The target is a BadM/Rrf2 family transcriptional regulator from Bacteroidota.

Target sequence: MFSKSCQYAIRAVLYLAEHGKEGQCVGVKEITEALEVPGPFLAKLLQQLSRNQLIGSTKGPHGGFCMSPKHLEAPLIMVIECIDGPEVFTSCVLGLPACNAANPCYLHHQSLAYKQGMLKILKDKTIAEVARQVPELR

Starting sequence of the 68-residue minibinder: SSERARLRRRQRELLAENEDLVDQGRDLDDRLEEDPENAPAIYREIRAVDNRFDELMDEYLRIEEILQ

Structure prediction before any mutation:
Amino acid sequence: MFSKSCQYAIRAVLYLAEHGKEGQCVGVKEITEALEVPGPFLAKLLQQLSRNQLIGSTKGPHGGFCMSPKHLEAPLIMVIECIDGPEVFTSCVLGLPACNAANPCYLHHQSLAYKQGMLKILKDKTIAEVARQVPELR
Amino acid sequence: SSERARLRRRQRELLAENEDLVDQGRDLDDRLEEDPENAPAIYREIRAVDNRFDELMDEYLRIEEILQ
């Protein structure tokens, strides 16, 4: 359902929620090592997240990425929409260009109902709440 | 073998191109600050960079699956 880029972005944000609080910004190298993601890919994802104000950043040789209390209280779904776009919850699971609510493929109605259920769950979860529930990231 | 070496070389090329995309994104962020009147066009360029990044990551990950 979610792209690999989105999965890495979620993992990076959750890592920062636990390790990058209150001006203790974390460098790309540390995040790369913790998540086992190629550094250039992670750097691009973090740049995109920072551009959309989902995480904070600091410049310079000791710069890095971090999360304020405001960032931590944001719904997790905002990260998903930032990386995969809001259409991820409404698009055809088979990627058929003609498939939509007016012209549904075989799986459209069932998969859309499933996606909308997931959307409701994710709208109610903050980044901070999810980070507390994933001990593997701590 | 020579196929594994070729695939690893392709992966290094994908990472290098992605480093260029990171630089382009940084330059586009600077342009947004300097020329906010042109923001819609700049955001279109950002989207193009992000789309290319997705292609590079997809190919990189497909190669990882082959090499495992």

All structures and binding outcomes described here are computed predictions, not measurements.

## Candidate 1: D50E

D50, on the binder's second helix, forms a salt bridge with target K44, and D50E lengthens it by one methylene group. Benchmarked against the parent, meaning the best design so far, the variant ranks lower for predicted binding and is set aside. It has no reliable placement on the target. Since the charge is unchanged, the salt bridge probably depends on the reach of the side chain as well.

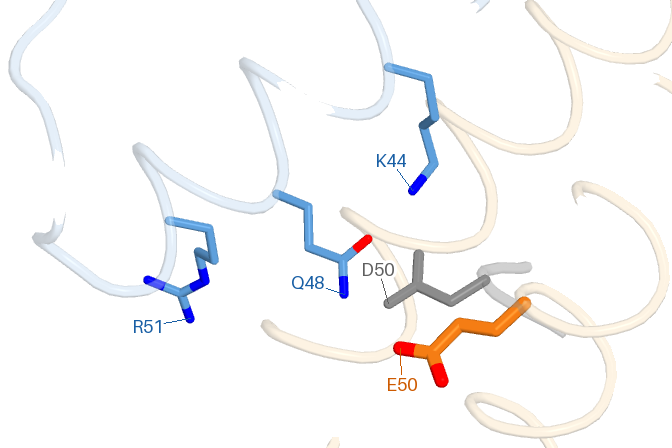
D50E beside target K44, Q48 and R51, with the old side chain in gray, the new one in orange and target residues in blue. Throughout, dashed lines are the polar contacts of just the one model drawn; the text follows the consensus of the predictions, so the two can differ.

## Candidate 2: Y60Q

Y60Q puts a flexible amide in place of a second-helix tyrosine that rests against target P38 and F41. The change is predicted to be unfavorable for binding, and the parent stays. The bound arrangement becomes uncertain. Proline and phenylalanine both pair well with aromatic rings, and glutamine likely offers too little flat surface to cover them.

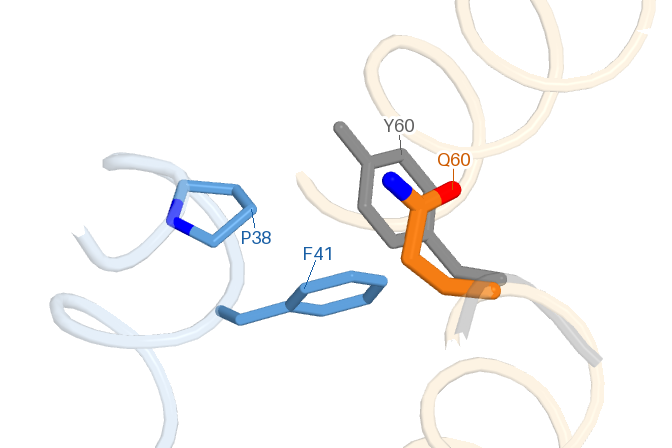
Y60Q laid onto the parent's pose, with target P38 and F41.

## Candidate 3: N18W

On the binder's first helix, N18 hydrogen-bonds to the backbone of target P40 and touches both P40 and F41. N18W installs a much larger side chain. On the evidence of the model, this is a loss for binding, and it is dropped. No well-defined complex emerges, so the cause can only be inferred: the indole may be too bulky for a position so near the target's backbone.

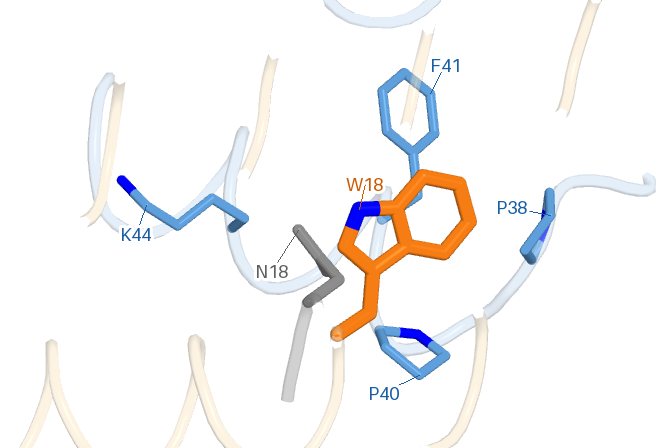
N18W with target P38, P40, F41 and K44.

## Candidate 4: Y60R

Y60R exchanges the binder ring that covers target P38 and F41 for a long, positively charged side chain. Against the parent, the variant ranks far lower for predicted binding, so tyrosine remains. The binder cannot be placed with confidence. Although arginine has a planar tip that can stack on rings, its charge and flexibility appear ill suited to this nonpolar patch.

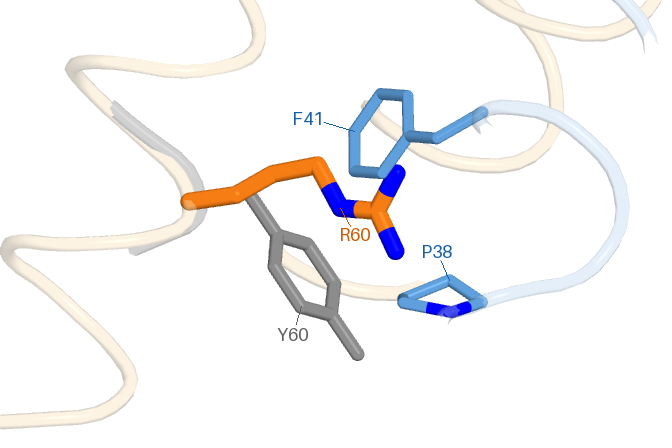
Y60R superimposed on the parent's pose, next to target P38 and F41.

## Candidate 5: L15W

L15W enlarges a first-helix leucine that lies against target P40 and F41. It is computed to be unfavorable for binding and is not retained. The model offers no dependable view of the new contacts. Both side chains are hydrophobic, which suggests a problem of shape: the broad, rigid indole may not fit where leucine does.

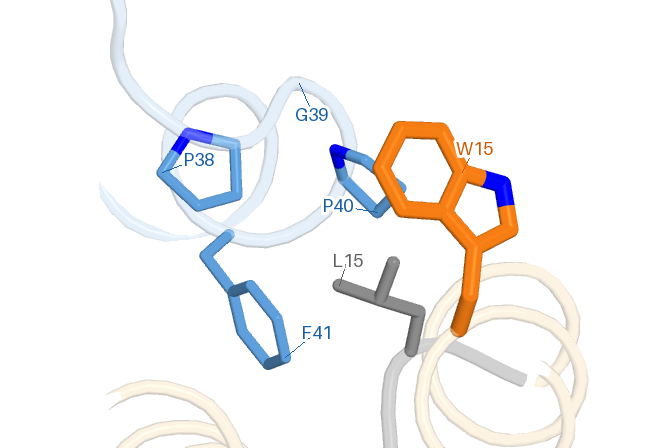
L15W alongside target P38, G39, P40 and F41.

## Candidate 6: F53L

F53 projects from the binder's second helix onto target F41, K44 and L45. F53L keeps the position nonpolar but removes the ring. The prediction reads as a loss for binding, and phenylalanine stays. The variant finds no convincing pose. Leucine is probably too small to span the surface formed by the target's two hydrophobic residues and the hydrocarbon stem of its lysine.

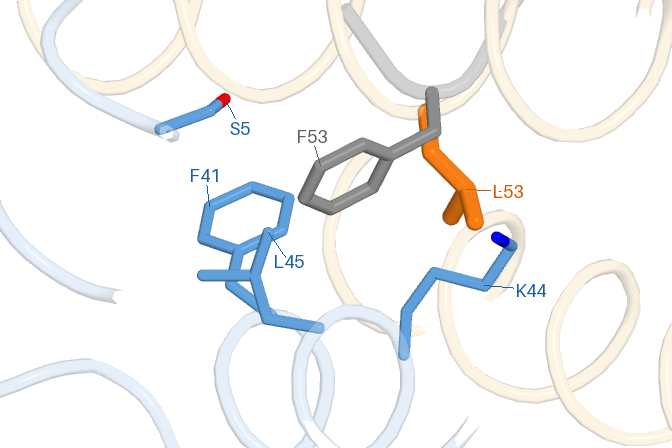
F53L laid onto the parent's pose, among target S5, F41, K44 and L45.

## Candidate 7: I46V

I46V trims one carbon from a second-helix isoleucine that leans on target R51. Compared with the parent, the variant ranks about equally for predicted binding, and the parent is kept. Valine still reaches the same arginine. The smaller branched side chain seems sufficient for this contact, with the extra carbon contributing little.

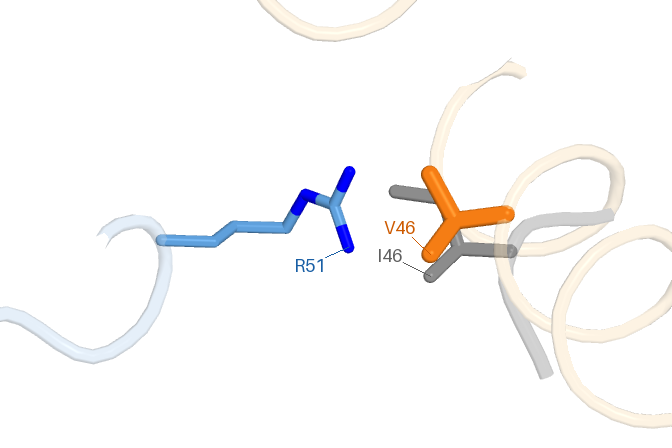
I46V next to target R51.

## Candidate 8: D50T

D50T replaces the binder aspartate paired with target K44 by a short, uncharged residue. The change is expected to be unfavorable for binding and is discarded. Where the binder sits is no longer clear. Threonine cannot form a salt bridge, and taken with D50E, the result suggests that the position needs both a negative charge and the particular length of aspartate.

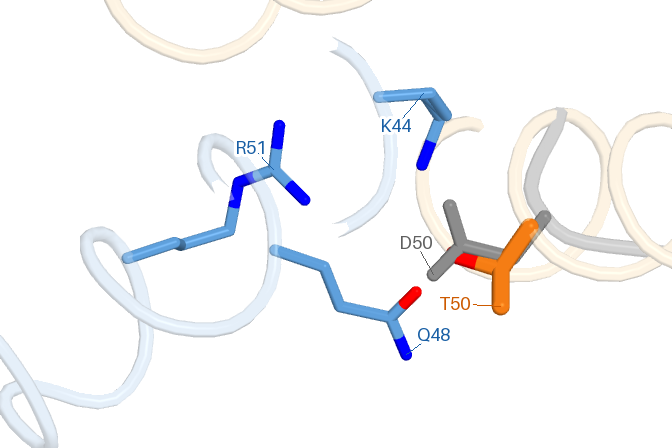
D50T overlaid on the parent's pose, with target K44, Q48 and R51.

## Candidate 9: G25Y

G25, in the binder's first helix, only grazes target Q47 and R51. G25Y gives it a large aromatic side chain. As modelled, the change makes little difference to binding, and it is not adopted. The tyrosine settles against target Q48, and binder D29 gains packing with target R51. However, binder V22 loses its backbone hydrogen bond to target Q47, and binder I46 parts from target R51. The gains and losses plausibly cancel.

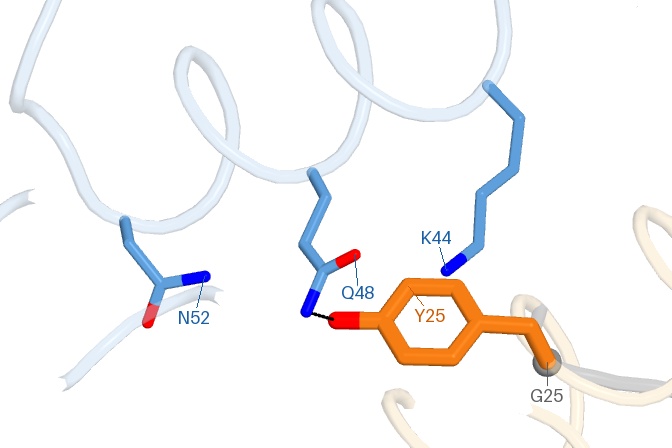
G25Y with the parent laid onto the variant's pose, showing target K44, Q48 and N52.

## Candidate 10: F53E

F53E places a carboxylate where the binder's phenyl ring meets target F41, K44 and L45. Set against the parent, the variant ranks lower for computed binding and goes no further. Its position on the target is unresolved. Glutamate could in principle pair with the lysine, but as with F53L, the loss of broad aromatic packing seems to matter more.

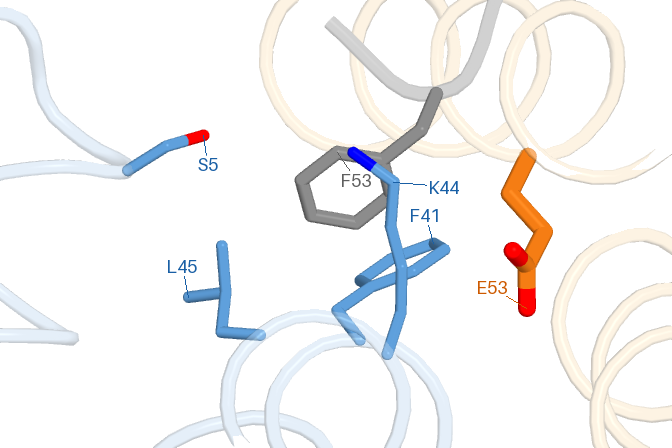
F53E among target S5, F41, K44 and L45.

## Candidate 11: D30E

D30E extends a first-helix aspartate that has no lasting contact with the target. It is predicted to be neutral for binding, and the parent stands. Glutamate likewise finds no steady partner, which probably explains the tolerance. Elsewhere, binder D50 acquires a hydrogen bond to target Q48, with no evident benefit.

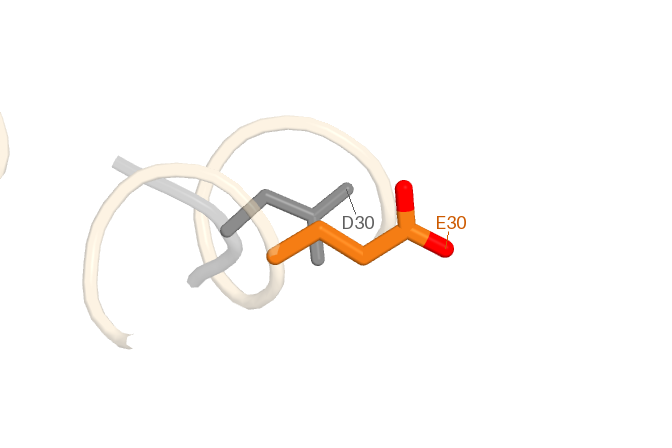
D30E on the binder, with no target residue near enough to be drawn.

## Candidate 12: Y60A

Y60A cuts the binder tyrosine lying over target P38 and F41 down to a methyl group. By the model's account, this is a large loss for binding, and it is rejected. No trustworthy pose remains. Glutamine, arginine and alanine differ widely in size and polarity, yet all fall short here, which points to the aromatic side chain as the feature that matters.

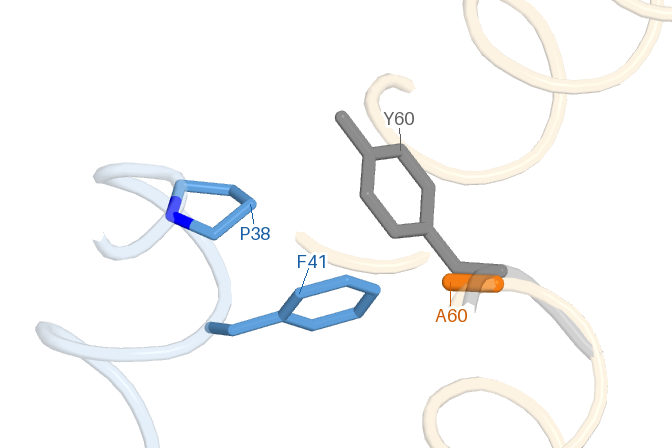
Y60A placed on the parent's pose, beside target P38 and F41.

## Candidate 13: N18A

N18A removes the amide from a binder residue that hydrogen-bonds to the backbone of target P40 and sits against P40 and F41. Benchmarked against the parent, the variant ranks higher for predicted binding and becomes the new parent. Alanine touches only target F41, so the hydrogen bond is evidently dispensable.

Alanine favors a helix more than asparagine does, and it has no polar side chain to strip of water on binding. Either property could help, and the contrast with N18W suggests that a small residue suits this position.

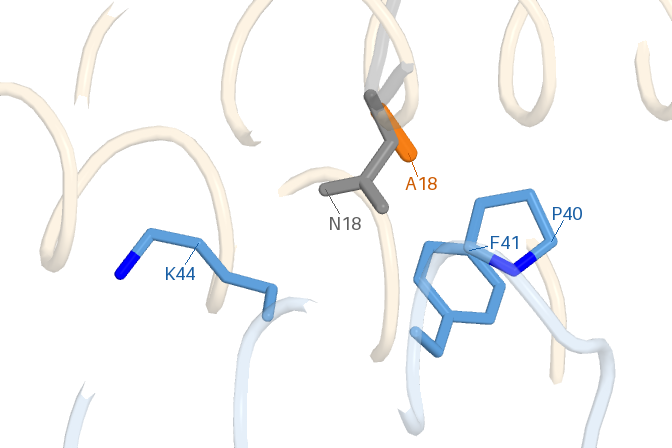
N18A with target P40, F41 and K44.

## Candidate 14: L15V

In the parent carrying A18, binder L15 contacts target P38, P40 and F41. L15V shortens this side chain. The change is modelled as neutral for binding, and leucine is retained. Valine keeps both prolines but no longer reaches target F41, which gains a contact with binder L56. That exchange may be why a smaller residue is tolerated, whereas tryptophan, tried in the earlier parent, may simply be too large.

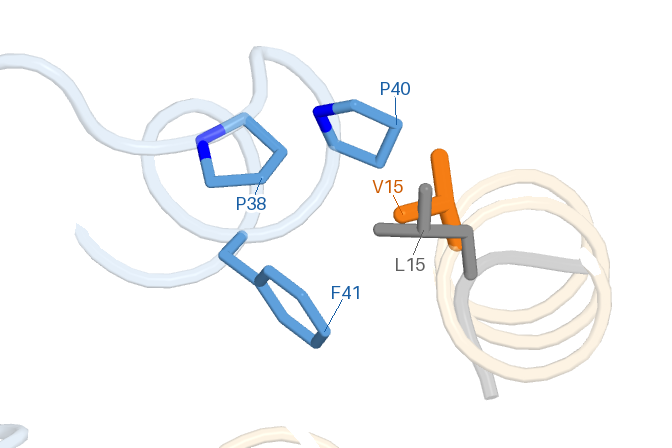
L15V beside target P38, P40 and F41.

## Candidate 15: L61Y

L61, toward the end of the binder's second helix, touches only target K4. L61Y replaces it with a longer, aromatic residue. The prediction amounts to a large gain for binding, and the change is carried forward with N18A.

Tyrosine keeps the contact with target K4 and extends to target Y8 and F41. Binder M57 also picks up target K4, while binder L15 lets go of target P40. The likely source of the gain is that the new ring joins the target's aromatic residues in a cluster that leucine does not reach.

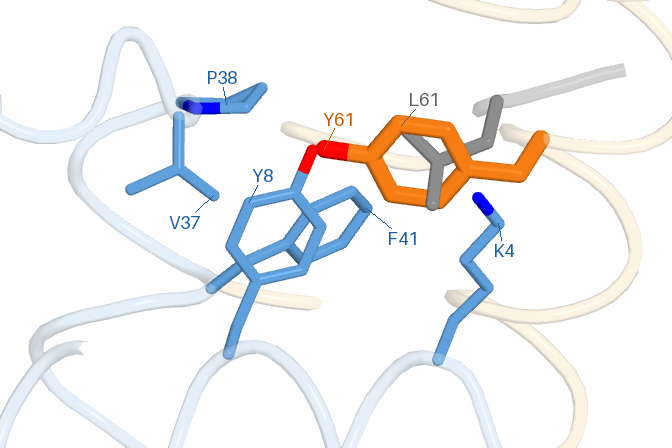
L61Y among target K4, Y8, V37, P38 and F41.

## Candidate 16: E19M

E19M turns a first-helix glutamate resting on target P40 into a nonpolar residue of similar length. Relative to the parent, the variant ranks far lower for predicted binding and is abandoned.

Methionine touches target P40 and A43, and the binder shifts. Its L15 and A18 gain contact with target P40 but lose F41, and at target R51, binder D29 gains packing while I46 loses it. The methionine appears to draw the first helix away from target F41, so that an added local contact comes at the expense of more valuable ones.

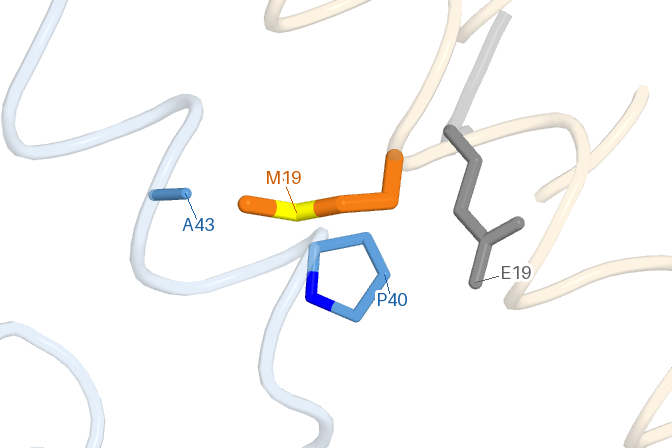
E19M with target P40 and A43.

## Candidate 17: E19N

E19N substitutes a shorter, uncharged amide for the same binder glutamate at target P40. It is expected to be neutral for binding, and the parent is unchanged. Asparagine maintains the proline contact. The negative charge thus seems unnecessary, and the result for E19M more likely reflects the nonpolar side chain and the accompanying shift.

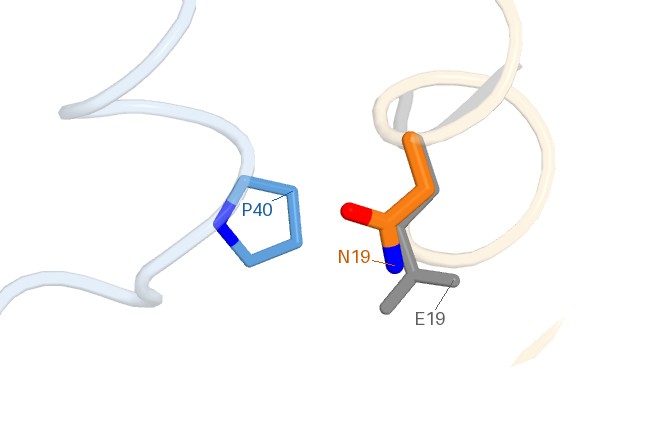
E19N next to target P40.

## Candidate 18: D54L

D54, on the binder's second helix, hydrogen-bonds to target S5. D54L replaces its carboxylate with a branched hydrocarbon. Judged by the model, this is a gain for binding, and the variant becomes the parent.

Leucine merely brushes target S3, S5 and I83, while binder M57 gains target L45 and loses K4. Such light contacts do not readily explain the result. Possibly the aspartate costs more to desolvate than its hydrogen bond repays, or leucine better supports the helix.

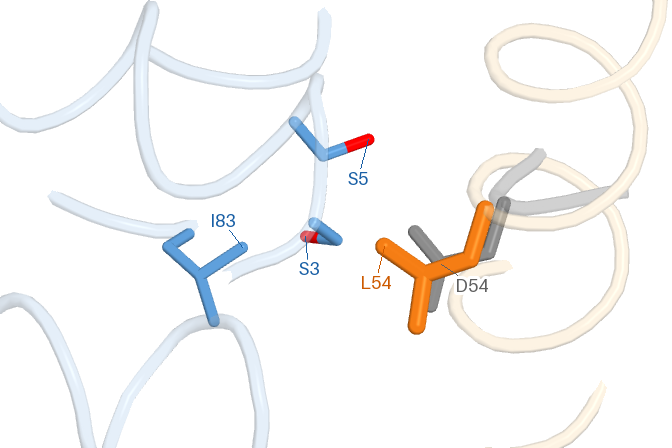
D54L near target S3, S5 and I83.

## Candidate 19: L54K

L54K puts a positive charge in place of the binder leucine that skims target S3, S5 and I83. Compared with the parent, the variant ranks about equally for predicted binding, so leucine stays. Lysine lies against target S3, binder M57 regains target K4, and binder D58 hydrogen-bonds to the backbone of that same target residue. Because two such different side chains fare alike, the benefit of D54L probably comes more from removing aspartate than from adding hydrophobic surface.

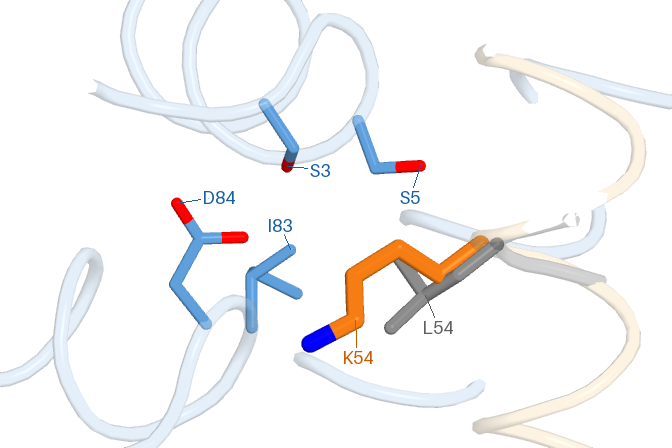
L54K near target S3, S5, I83 and D84.

## The resulting design

The best design overall combines N18A, D54L and L61Y. It ranks far above the starting design for predicted binding, and its interface is modelled with confidence.

Final sequence: SSERARLRRRQRELLAEAEDLVDQGRDLDDRLEEDPENAPAIYREIRAVDNRFLELMDEYYRIEEILQ

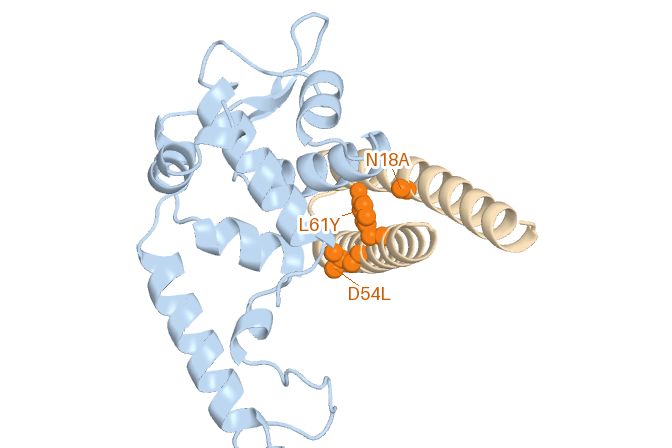
The whole final complex, with the target in pale blue, the binder in pale orange and the side chains that differ from the start as orange spheres.

## What the target asks of a binder

The predictions favor a binder that surrounds target F41 with aromatic and other nonpolar side chains, mostly from the second helix. Binder F53 covers target F41, K44 and L45, binder Y60 covers target P38 and F41, and binder Y61 links target F41 to K4 and Y8. At each of these positions, the aromatic residue outranks every alternative tried. Binder M57 lies among them against target S5, Y8, F41 and L45, though no candidate tests it.

Beside this patch, the modelled interface meets the target's positive charges with acids. Binder D50 pairs with target K44 and R51 in the final design, and aspartate is preferred there to glutamate or threonine. Binder D29, also untested, forms a salt bridge with target R51, against which either isoleucine or valine serves at binder position 46.

On the binder's first helix, the predictions favor alanine at 18, leucine or valine at 15, and a polar residue such as glutamate or asparagine at 19. At binder position 54, leucine is preferred to aspartate, and lysine does about as well as leucine. The hydrogen bonds made by the starting N18 and D54 need not be preserved. The changes to avoid, as predicted, are removing the ring at 53 or 60, altering the reach or charge of D50, placing tryptophan at 15 or 18, and placing methionine at 19, which moves the first helix off target F41.